The target was thioredoxin from Mammaliicoccus: MKIIDSFDKLNEKIDAHAFTLIYVSSENCSVCKADHPIVQKMTEDYQIPAYEIVADQVPEAVGQLNLFTSPVVLLYYNQKEVHRQARIIDFDELQYRIEQITNL

The starting antibody Fv, numbered sequentially along each chain, was: VH: EVQLLESGGGLVQPGGSLRLSCAASGFTVSEAAMSWVRQAPGKGLEWVSSIRRGESITYYADSVKGRFTISRDNSKNTLYLQMNSLRAEDTAVYYCARNHVLLEKGTFEDAVWGQGTTVTVSS VL: QAVLTQPASLSASPGASASLTCTLRSGISVGEDDIYWYQQKPGSPPQYLLRYLFVDVKQQGSGVPSRFSGSKDASANAGILLISGLQSEDEADYYCMIYQRGHFVFGGGTKLTVL

Predicted structure:
């Protein structure tokens, strides 16, 4: 996943695509490191645009999107947040939500 | 214009095999998810199987799992349903369908259905 | 218990409205699912009408008149297809469908008669 270093660039990516996944990590987060390859593979399998922000490096995103824990996974459809999970990610649920929007 | 044309239906005895084909035009079969849906005489619709776009992940209804195999041949732009160990309850019209396609800006191309091919399993 | 339950038949007069229900079984919430609607006329394949996404967004089929609309009734755990201004050509079978974790599941269908 490409790392995005500002809230403005994050919004540009969300605006550029009909459907986008945002992965939010933090520095020194072992769960974030363990979950990252699982999220990466899922976005590749479903061919959806995906981006990462490191919350420590993008404080404006933390405030604007209420990113108070990590990891966070967000799904955006037509510039609207349609799904969110935080801290402990249920990957079966994430896969289900992606498939609902993409119709497989 | 997107079109789907099923073929390969016919009369077969229980325990037999049949391969259905669905020739596609107006799109590339690997660029969309595709499905088989069947309808027994005088009955409702029953989803049978789907194949995801791109590198193929496949899904099956419990009633056909282990007996039916969905596949596609990109060089012939054709979807297949291999049906083995056929039973009387598999008797139906089988429709090929292209699933909805998500476009940029959040609109969809609608699902497209073929006219169907009839499978009769009878001794 | 069937995953989706539809009434077998419904009758309504030309110009009236018909409300077709698709009830999800216990353990499946209408708020969590996309509800698809299809029309089928005798001798023809099904045609897509619309779907109502889990995020309360409707996606209308191309060329489907606006008098066809979808909604959800959370208290009844049901998807609803509303057809207003009924016309004789609306006489058909109507199926709902959902996606459930690798499976698509159809309801039993409702035969709509316009009298």
């Amino acid at each position: 996943m490409k790392i995005i270093d500002s809230f403005d660039k994050l919004n540009e990516k969300i605006d550029a695509h009909a459907f986008t996944l945002i992965y939010v990590s933090s520095e020194n987060c072992s769960v974030c490191k363990a979950d990252h390859p699982i999220v990466q593979k899922m976005t590749e399998d479903y061919q959806i645009p995906a981006y990462e922000i490191v919350a420590d490096q993008v404080p404006e995103a933390v405030g604007q999107l209420n990113l108070f824990t990590s990891p966070v996974v967000l799904l955006y459809y037509n510039q609207k947040e349609v799904h969110r999970q935080a801290r402990i990610i249920d990957f079966d649920e994430l896969q289900y939500r992606i498939e609902q929007i993409t119709n497989l | 214009e997107v079109q789907l044309l099923e073929s390969g239906g016919g009369l077969v005895q229980p325990g037999g095999s049949l391969r259905l084909s669905c020739a596609a035009s107006g799109f590339t079969v690997s660029e969309a998810a595709m499905s088989w849906v069947r309808q027994a005489p005088g009955k409702g619709l029953e989803w049978v199987s789907s194949i995801r776009r791109g590198e193929s992940i496949t899904y099956y209804a419990d009633s056909v799992k282990g007996r039916f195999t969905i596949s596609r041949d990109n060089s012939k732009n054709t979807l297949y349903l291999q049906m083995n160990s056929l039973r009387a309850e598999d008797t139906a019209v089988y429709y090929c369908a292209r699933n909805h396609v998500l476009l940029e800006k959040g609109t969809f191309e609608d699902a497209v259905w073929g006219q169907g091919t009839t499978v009769t399993v009878s001794s | 218990q069937a995953v989706l339950t539809q009434p077998a038949s419904l009758s309504a007069s030309p110009g009236a409205s018909a409300s077709l229900t698709c009830t999800l079984r216990s353990g499946i919430s209408v708020g969590e699912d996309d509800i698809y609607w299809y029309q089928q006329k005798p001798g023809s394949p099904p045609q897509y009408l619309l779907r109502y996404l889990f995020v309360d967004v409707k996606q209308q089929g191309s060329g489907v008149p606006s008098r066809f609309s979808g909604s959800k009734d959370a208290s009844a755990n049901a998807g609803i297809l509303l057809i207003s201004g009924l016309q004789s050509e609306d006489e058909a079978d109507y199926y709902c469908m959902i996606y459930q974790r690798g499976h698509f599941v159809f309801g039993g269908g409702t035969k709509l008669t316009v009298l």

All structures and binding outcomes here were computed, and none was tested by experiment.

The first variant carried heavy-chain Ser50Trp+Leu103Tyr. The serine had only grazed target Leu104, and the leucine had done the same at target Ala18. Predicted binding was weaker, so the starting design remained the parent. The complex could not be modelled reliably, leaving no contacts to explain the result, though one or both aromatic rings may have been too bulky.

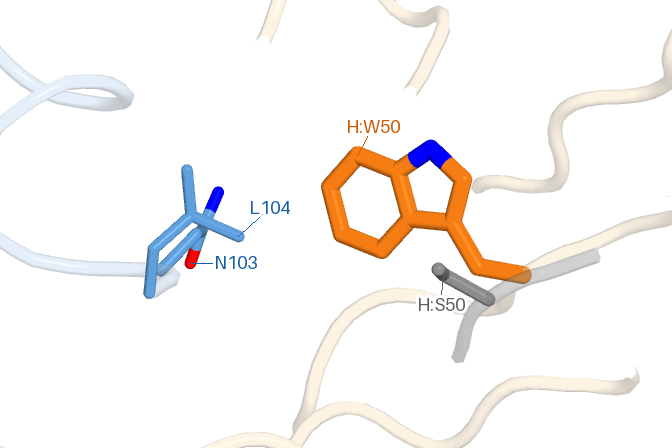
Heavy-chain Ser50Trp is shown with the old side chain in gray, the new one in orange, and target Asn103 and Leu104 in blue. Dashes in these pictures mark polar contacts in a single prediction; the text counts only contacts that most of the models share.

Heavy-chain Arg52Gln + light-chain Val55Ile changed an arginine that lay against target Tyr46 and Leu104 and a valine that touched target Val82. The predicted effect was positive, and this variant became the parent. The glutamine rested on target Glu99 and Asn103, hydrogen-bonding to the latter, while the isoleucine reached target Tyr77 as well as Val82. A compact polar group and an extra carbon for hydrophobic packing could both have helped, but neither was tested alone.

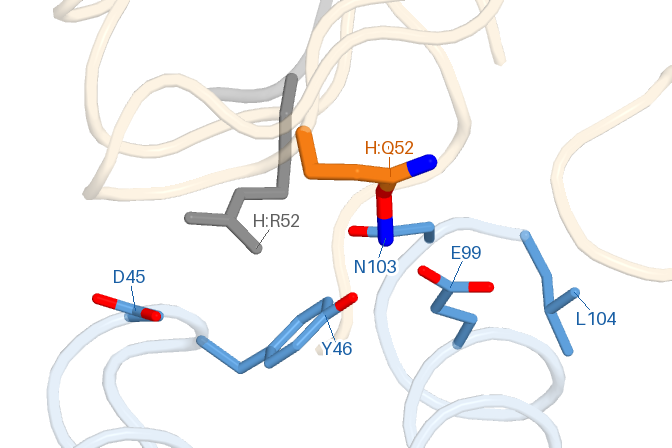
Heavy-chain Arg52Gln is shown near target Tyr46, Glu99, Asn103 and Leu104.

Next came heavy-chain Phe108Tyr + light-chain Asp34Ser. The phenylalanine had leaned on target Tyr77, while the aspartate had scarcely reached target Gln100 and Leu104. Predicted binding was stronger, and both substitutions were carried forward. The tyrosine kept the old contact, added packing against target Ile101 and hydrogen-bonded to that residue's backbone. The serine bonded to target Gln100. Each thus supplied a hydroxyl with a partner, a plausible source of the gain, although their shares could not be separated.

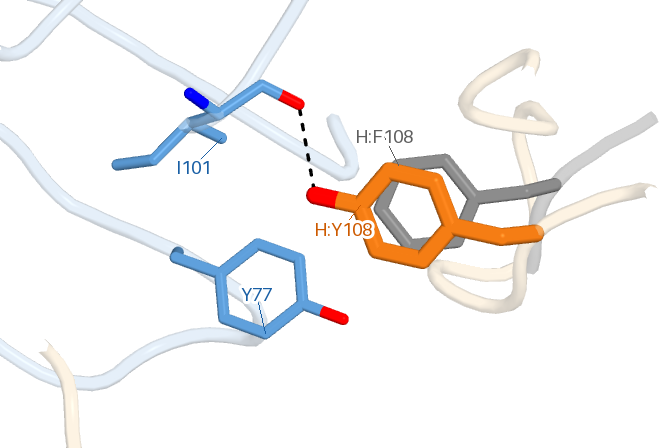
Heavy-chain Phe108Tyr is shown beside target Tyr77 and Ile101.

Heavy-chain Arg53Ile+Tyr108Val replaced that tyrosine, along with a CDR-H2 arginine that hydrogen-bonded to target Gln47, Asn103 and the backbone of Tyr46. Predicted binding was far weaker, and the parent was kept. The isoleucine merely touched target Gln47, and the valine found no stable contact. These shorter, nonpolar side chains cannot form hydrogen bonds, so the pair probably loosened two anchors at once.

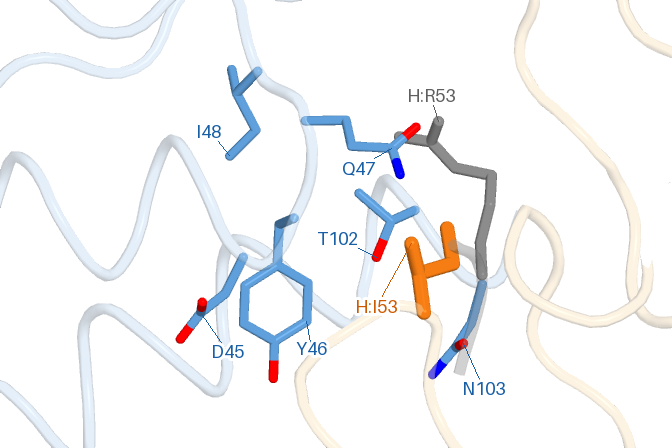
Heavy-chain Arg53Ile is shown among target Asp45, Tyr46, Gln47 and Asn103.

In light-chain Phe54Asp+Arg101Tyr, the outgoing phenylalanine had covered target Arg97, Gln100 and Ile101. The arginine had formed a salt bridge with target Glu93 and lain against Tyr96. The predicted effect was strongly negative, and neither substitution was retained. The aspartate had no lasting hold on the target, while the tyrosine still touched target Tyr96 but offered Glu93 only a hydrogen bond. Lost aromatic packing, lost charge pairing or both likely accounted for the decline.

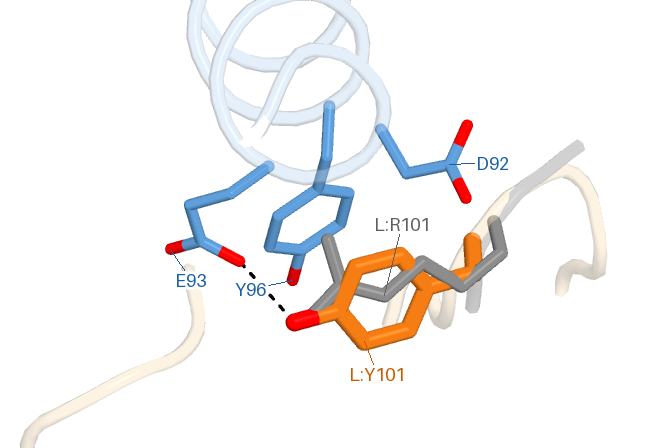
Light-chain Arg101Tyr is shown with target Asp92, Glu93 and Tyr96.

Heavy-chain Asn99Thr + light-chain Phe54Leu altered the same phenylalanine and an asparagine that bonded to the backbone of target Asn103 and touched Leu104. The variant was predicted to bind more weakly and was dropped. The threonine touched both target residues without the hydrogen bond, and the leucine reached only target Gln100. Hydrophobicity alone seemed unable to reproduce the ring's broad coverage, though the missing bond could also have mattered.

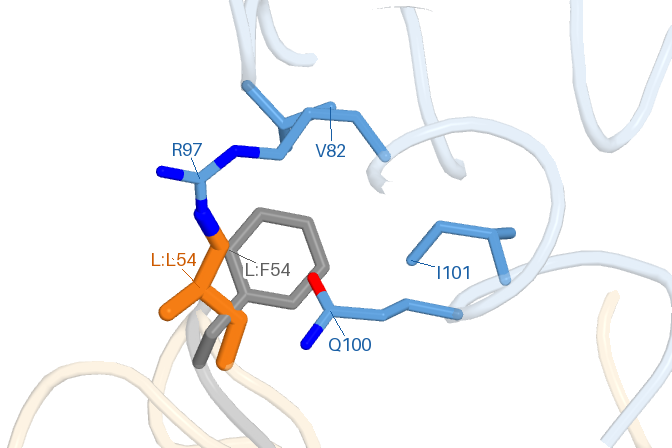
Light-chain Phe54Leu is shown near target Val82, Arg97, Gln100 and Ile101.

Light-chain Phe104His changed a single CDR-L3 residue that rested against target Leu104. Predicted binding strengthened, making this the new parent. The histidine preserved that contact, and the differences appeared elsewhere. Heavy-chain His100 gained a backbone-to-backbone hydrogen bond with target Leu104, light-chain Tyr99 reached target Gln100, and light-chain Arg101 bonded to the backbone of target Asp92, while some other bonds disappeared. A smaller, more polar ring may have let the neighbouring loops settle better around the target's C-terminus.

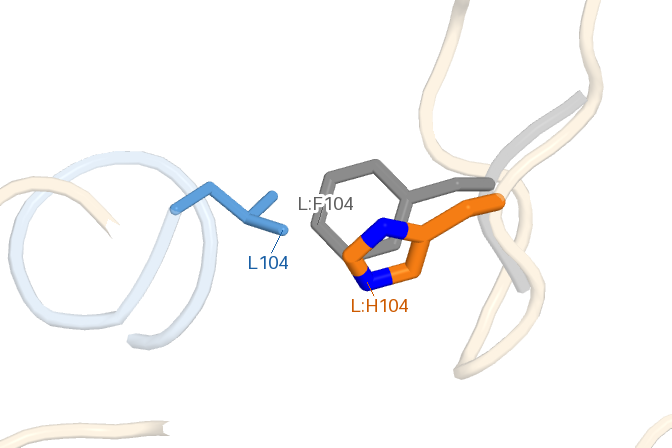
Light-chain Phe104His is shown beside target Leu104.

Light-chain Tyr99His replaced a tyrosine nestled among target Tyr96, Glu99, Gln100 and Leu104, with hydrogen bonds from its side chain to Glu99 and from its backbone to Tyr96. The predicted effect was negative, so the tyrosine stayed. Histidine retained the backbone bond and the packing against target Tyr96 and Leu104, but lost Glu99 and Gln100. Its ring was probably too small to span the whole patch.

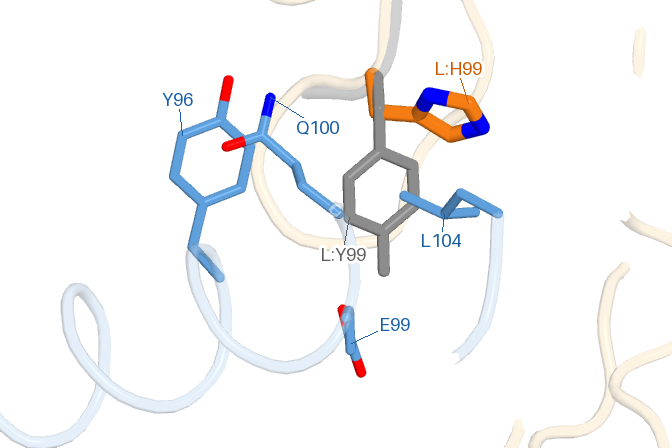
Light-chain Tyr99His is shown with target Tyr96, Glu99, Gln100 and Leu104.

Heavy-chain Glu31Ser + light-chain Tyr99His combined that substitution with one at a CDR-H1 glutamate that had no consistent target contact. Predicted binding was again weaker than for the parent, which was kept. The serine also stayed clear of the target. Here the histidine did hydrogen-bond to target Glu99 but lacked packing against Tyr96 and Gln100, suggesting that this bond could not make up for reduced coverage.

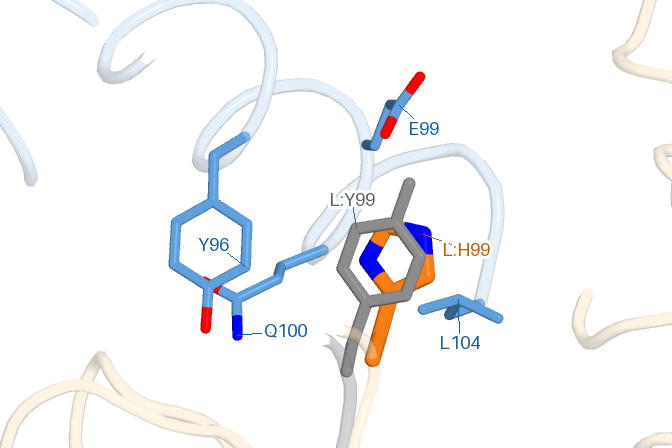
Light-chain Tyr99His is shown in this variant near target Tyr96, Glu99, Gln100 and Leu104.

Heavy-chain Leu102Pro + light-chain Tyr99His exchanged the same tyrosine together with a CDR-H3 leucine seated on target Ala18 and Phe19. A large negative effect was predicted, and the pair was discarded. The proline touched only target Phe19. The histidine contacted target Glu99 and bonded to Asn103, but gave up its backbone bond to Tyr96. Since the drop exceeded that for the histidine alone, the proline probably added a cost.

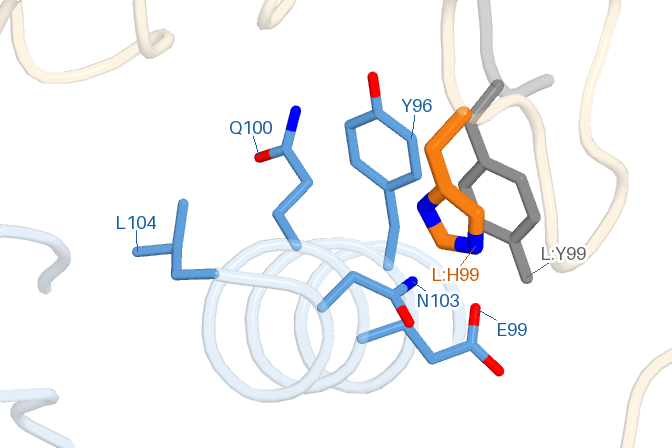
Light-chain Tyr99His is shown among target Tyr96, Glu99, Gln100, Asn103 and Leu104.

Heavy-chain Gly54Ser+Leu102Pro changed that leucine and a glycine that had only brushed target Asp45 and Gln47. Predicted binding was much weaker, leaving the parent in place. The serine settled against target Asp45, while the proline met target Thr102 instead of Ala18 and Phe19. Heavy-chain Arg53 also lost hydrogen bonds. Proline was the likelier cause, being common to this variant and the previous one.

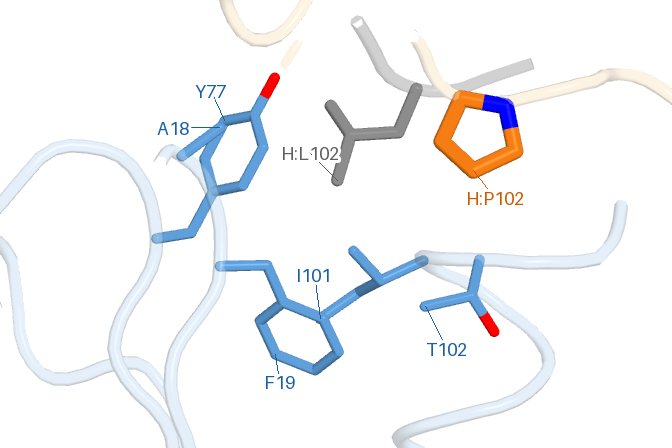
Heavy-chain Leu102Pro is shown with target Ala18, Phe19, Tyr77, Ile101 and Thr102.

Heavy-chain Gly54Ser then replaced the lightly contacting glycine on its own. Predicted binding was essentially unchanged, and the substitution was not adopted. The serine again lay against target Asp45, with hydrogen bonds gained and lost elsewhere. The position appeared to tolerate a small side chain without benefiting from it.

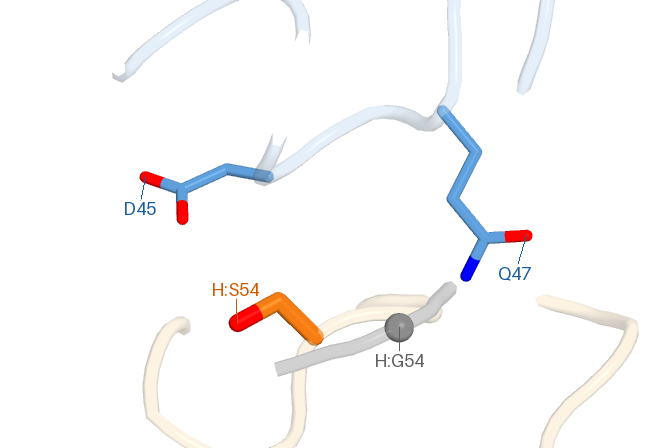
Heavy-chain Gly54Ser is shown beside target Asp45 and Gln47.

Heavy-chain Leu102Pro, also on its own, removed the leucine from target Ala18 and Phe19. The predicted effect was sharply negative, and the parent stood. The proline made no persistent target contact. This substitution was therefore sufficient for a large loss, probably because it sacrificed hydrophobic packing and constrained the CDR-H3 backbone.

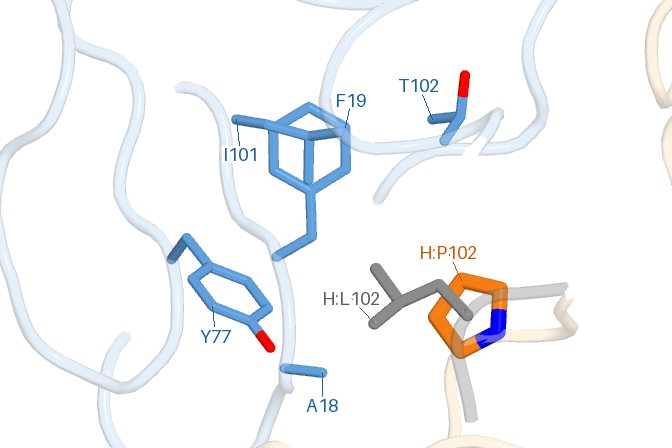
Heavy-chain Leu102Pro is shown near target Ala18, Phe19, Tyr77, Ile101 and Thr102.

Heavy-chain Asn99Gly + light-chain Tyr99His replaced the asparagine at target Asn103 and Leu104 and the tyrosine spanning target Tyr96, Glu99, Gln100 and Leu104. Predicted binding weakened, and the variant was set aside. The glycine hardly reached target Asn103, and the histidine held only target Tyr96 and Leu104. Because the histidine alone had fared similarly, the glycine's own effect remained unclear.

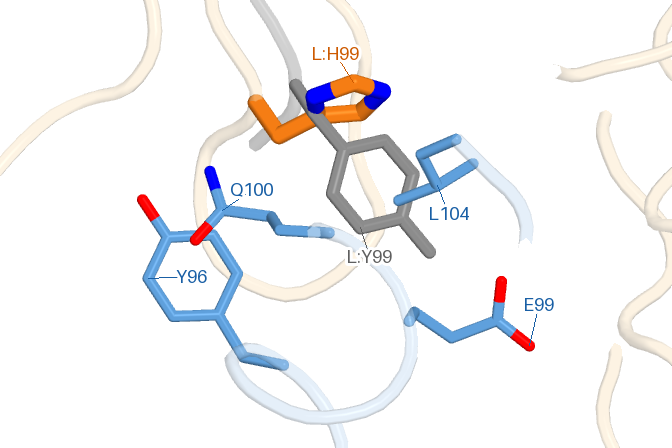
Light-chain Tyr99His is shown facing target Tyr96, Glu99, Gln100 and Leu104.

The best design overall combined heavy-chain Arg52Gln+Phe108Tyr with light-chain Asp34Ser+Val55Ile+Phe104His. Its interface was modelled with confidence, and its predicted binding was far stronger than that of the starting design.

Its sequence was: VH: EVQLLESGGGLVQPGGSLRLSCAASGFTVSEAAMSWVRQAPGKGLEWVSSIQRGESITYYADSVKGRFTISRDNSKNTLYLQMNSLRAEDTAVYYCARNHVLLEKGTYEDAVWGQGTTVTVSS VL: QAVLTQPASLSASPGASASLTCTLRSGISVGEDSIYWYQQKPGSPPQYLLRYLFIDVKQQGSGVPSRFSGSKDASANAGILLISGLQSEDEADYYCMIYQRGHHVFGGGTKLTVL

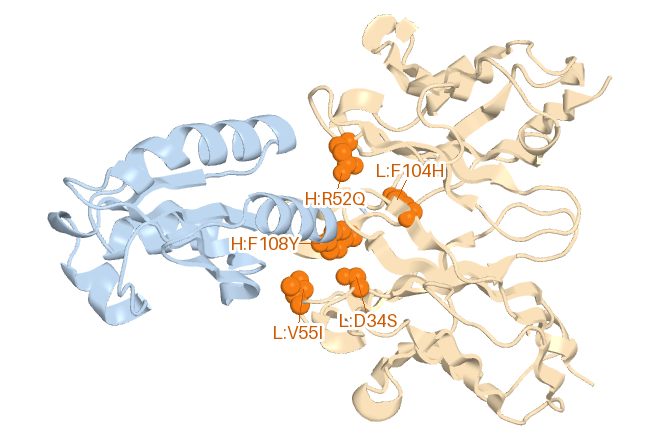
The final complex is shown with the target in pale blue, the binder in pale orange, and side chains that differ from the start as orange spheres.

The predictions favored broad packing along the target's C-terminal helix and the hydrophobic patches beside it. Single substitutions gave the clearest evidence: leucine at heavy-chain 102 against target Ala18 and Phe19, tyrosine at light-chain 99 across target Tyr96, Glu99, Gln100 and Leu104, and histidine at light-chain 104 beside target Leu104.

Paired substitutions gave less certain support for an aromatic ring at light-chain 54 over target Arg97, Gln100 and Ile101, and for heavy-chain Tyr108 and light-chain Ile55 around target Tyr77. They also favored hydrogen-bonding side chains at heavy-chain Gln52, Arg53 and Asn99 and light-chain Ser34, and a positive charge at light-chain 101 facing target Glu93. The predictions argued against proline at heavy-chain 102, shrinking the tyrosine at light-chain 99, and placing bulky aromatics at heavy-chain 50 and 103 together.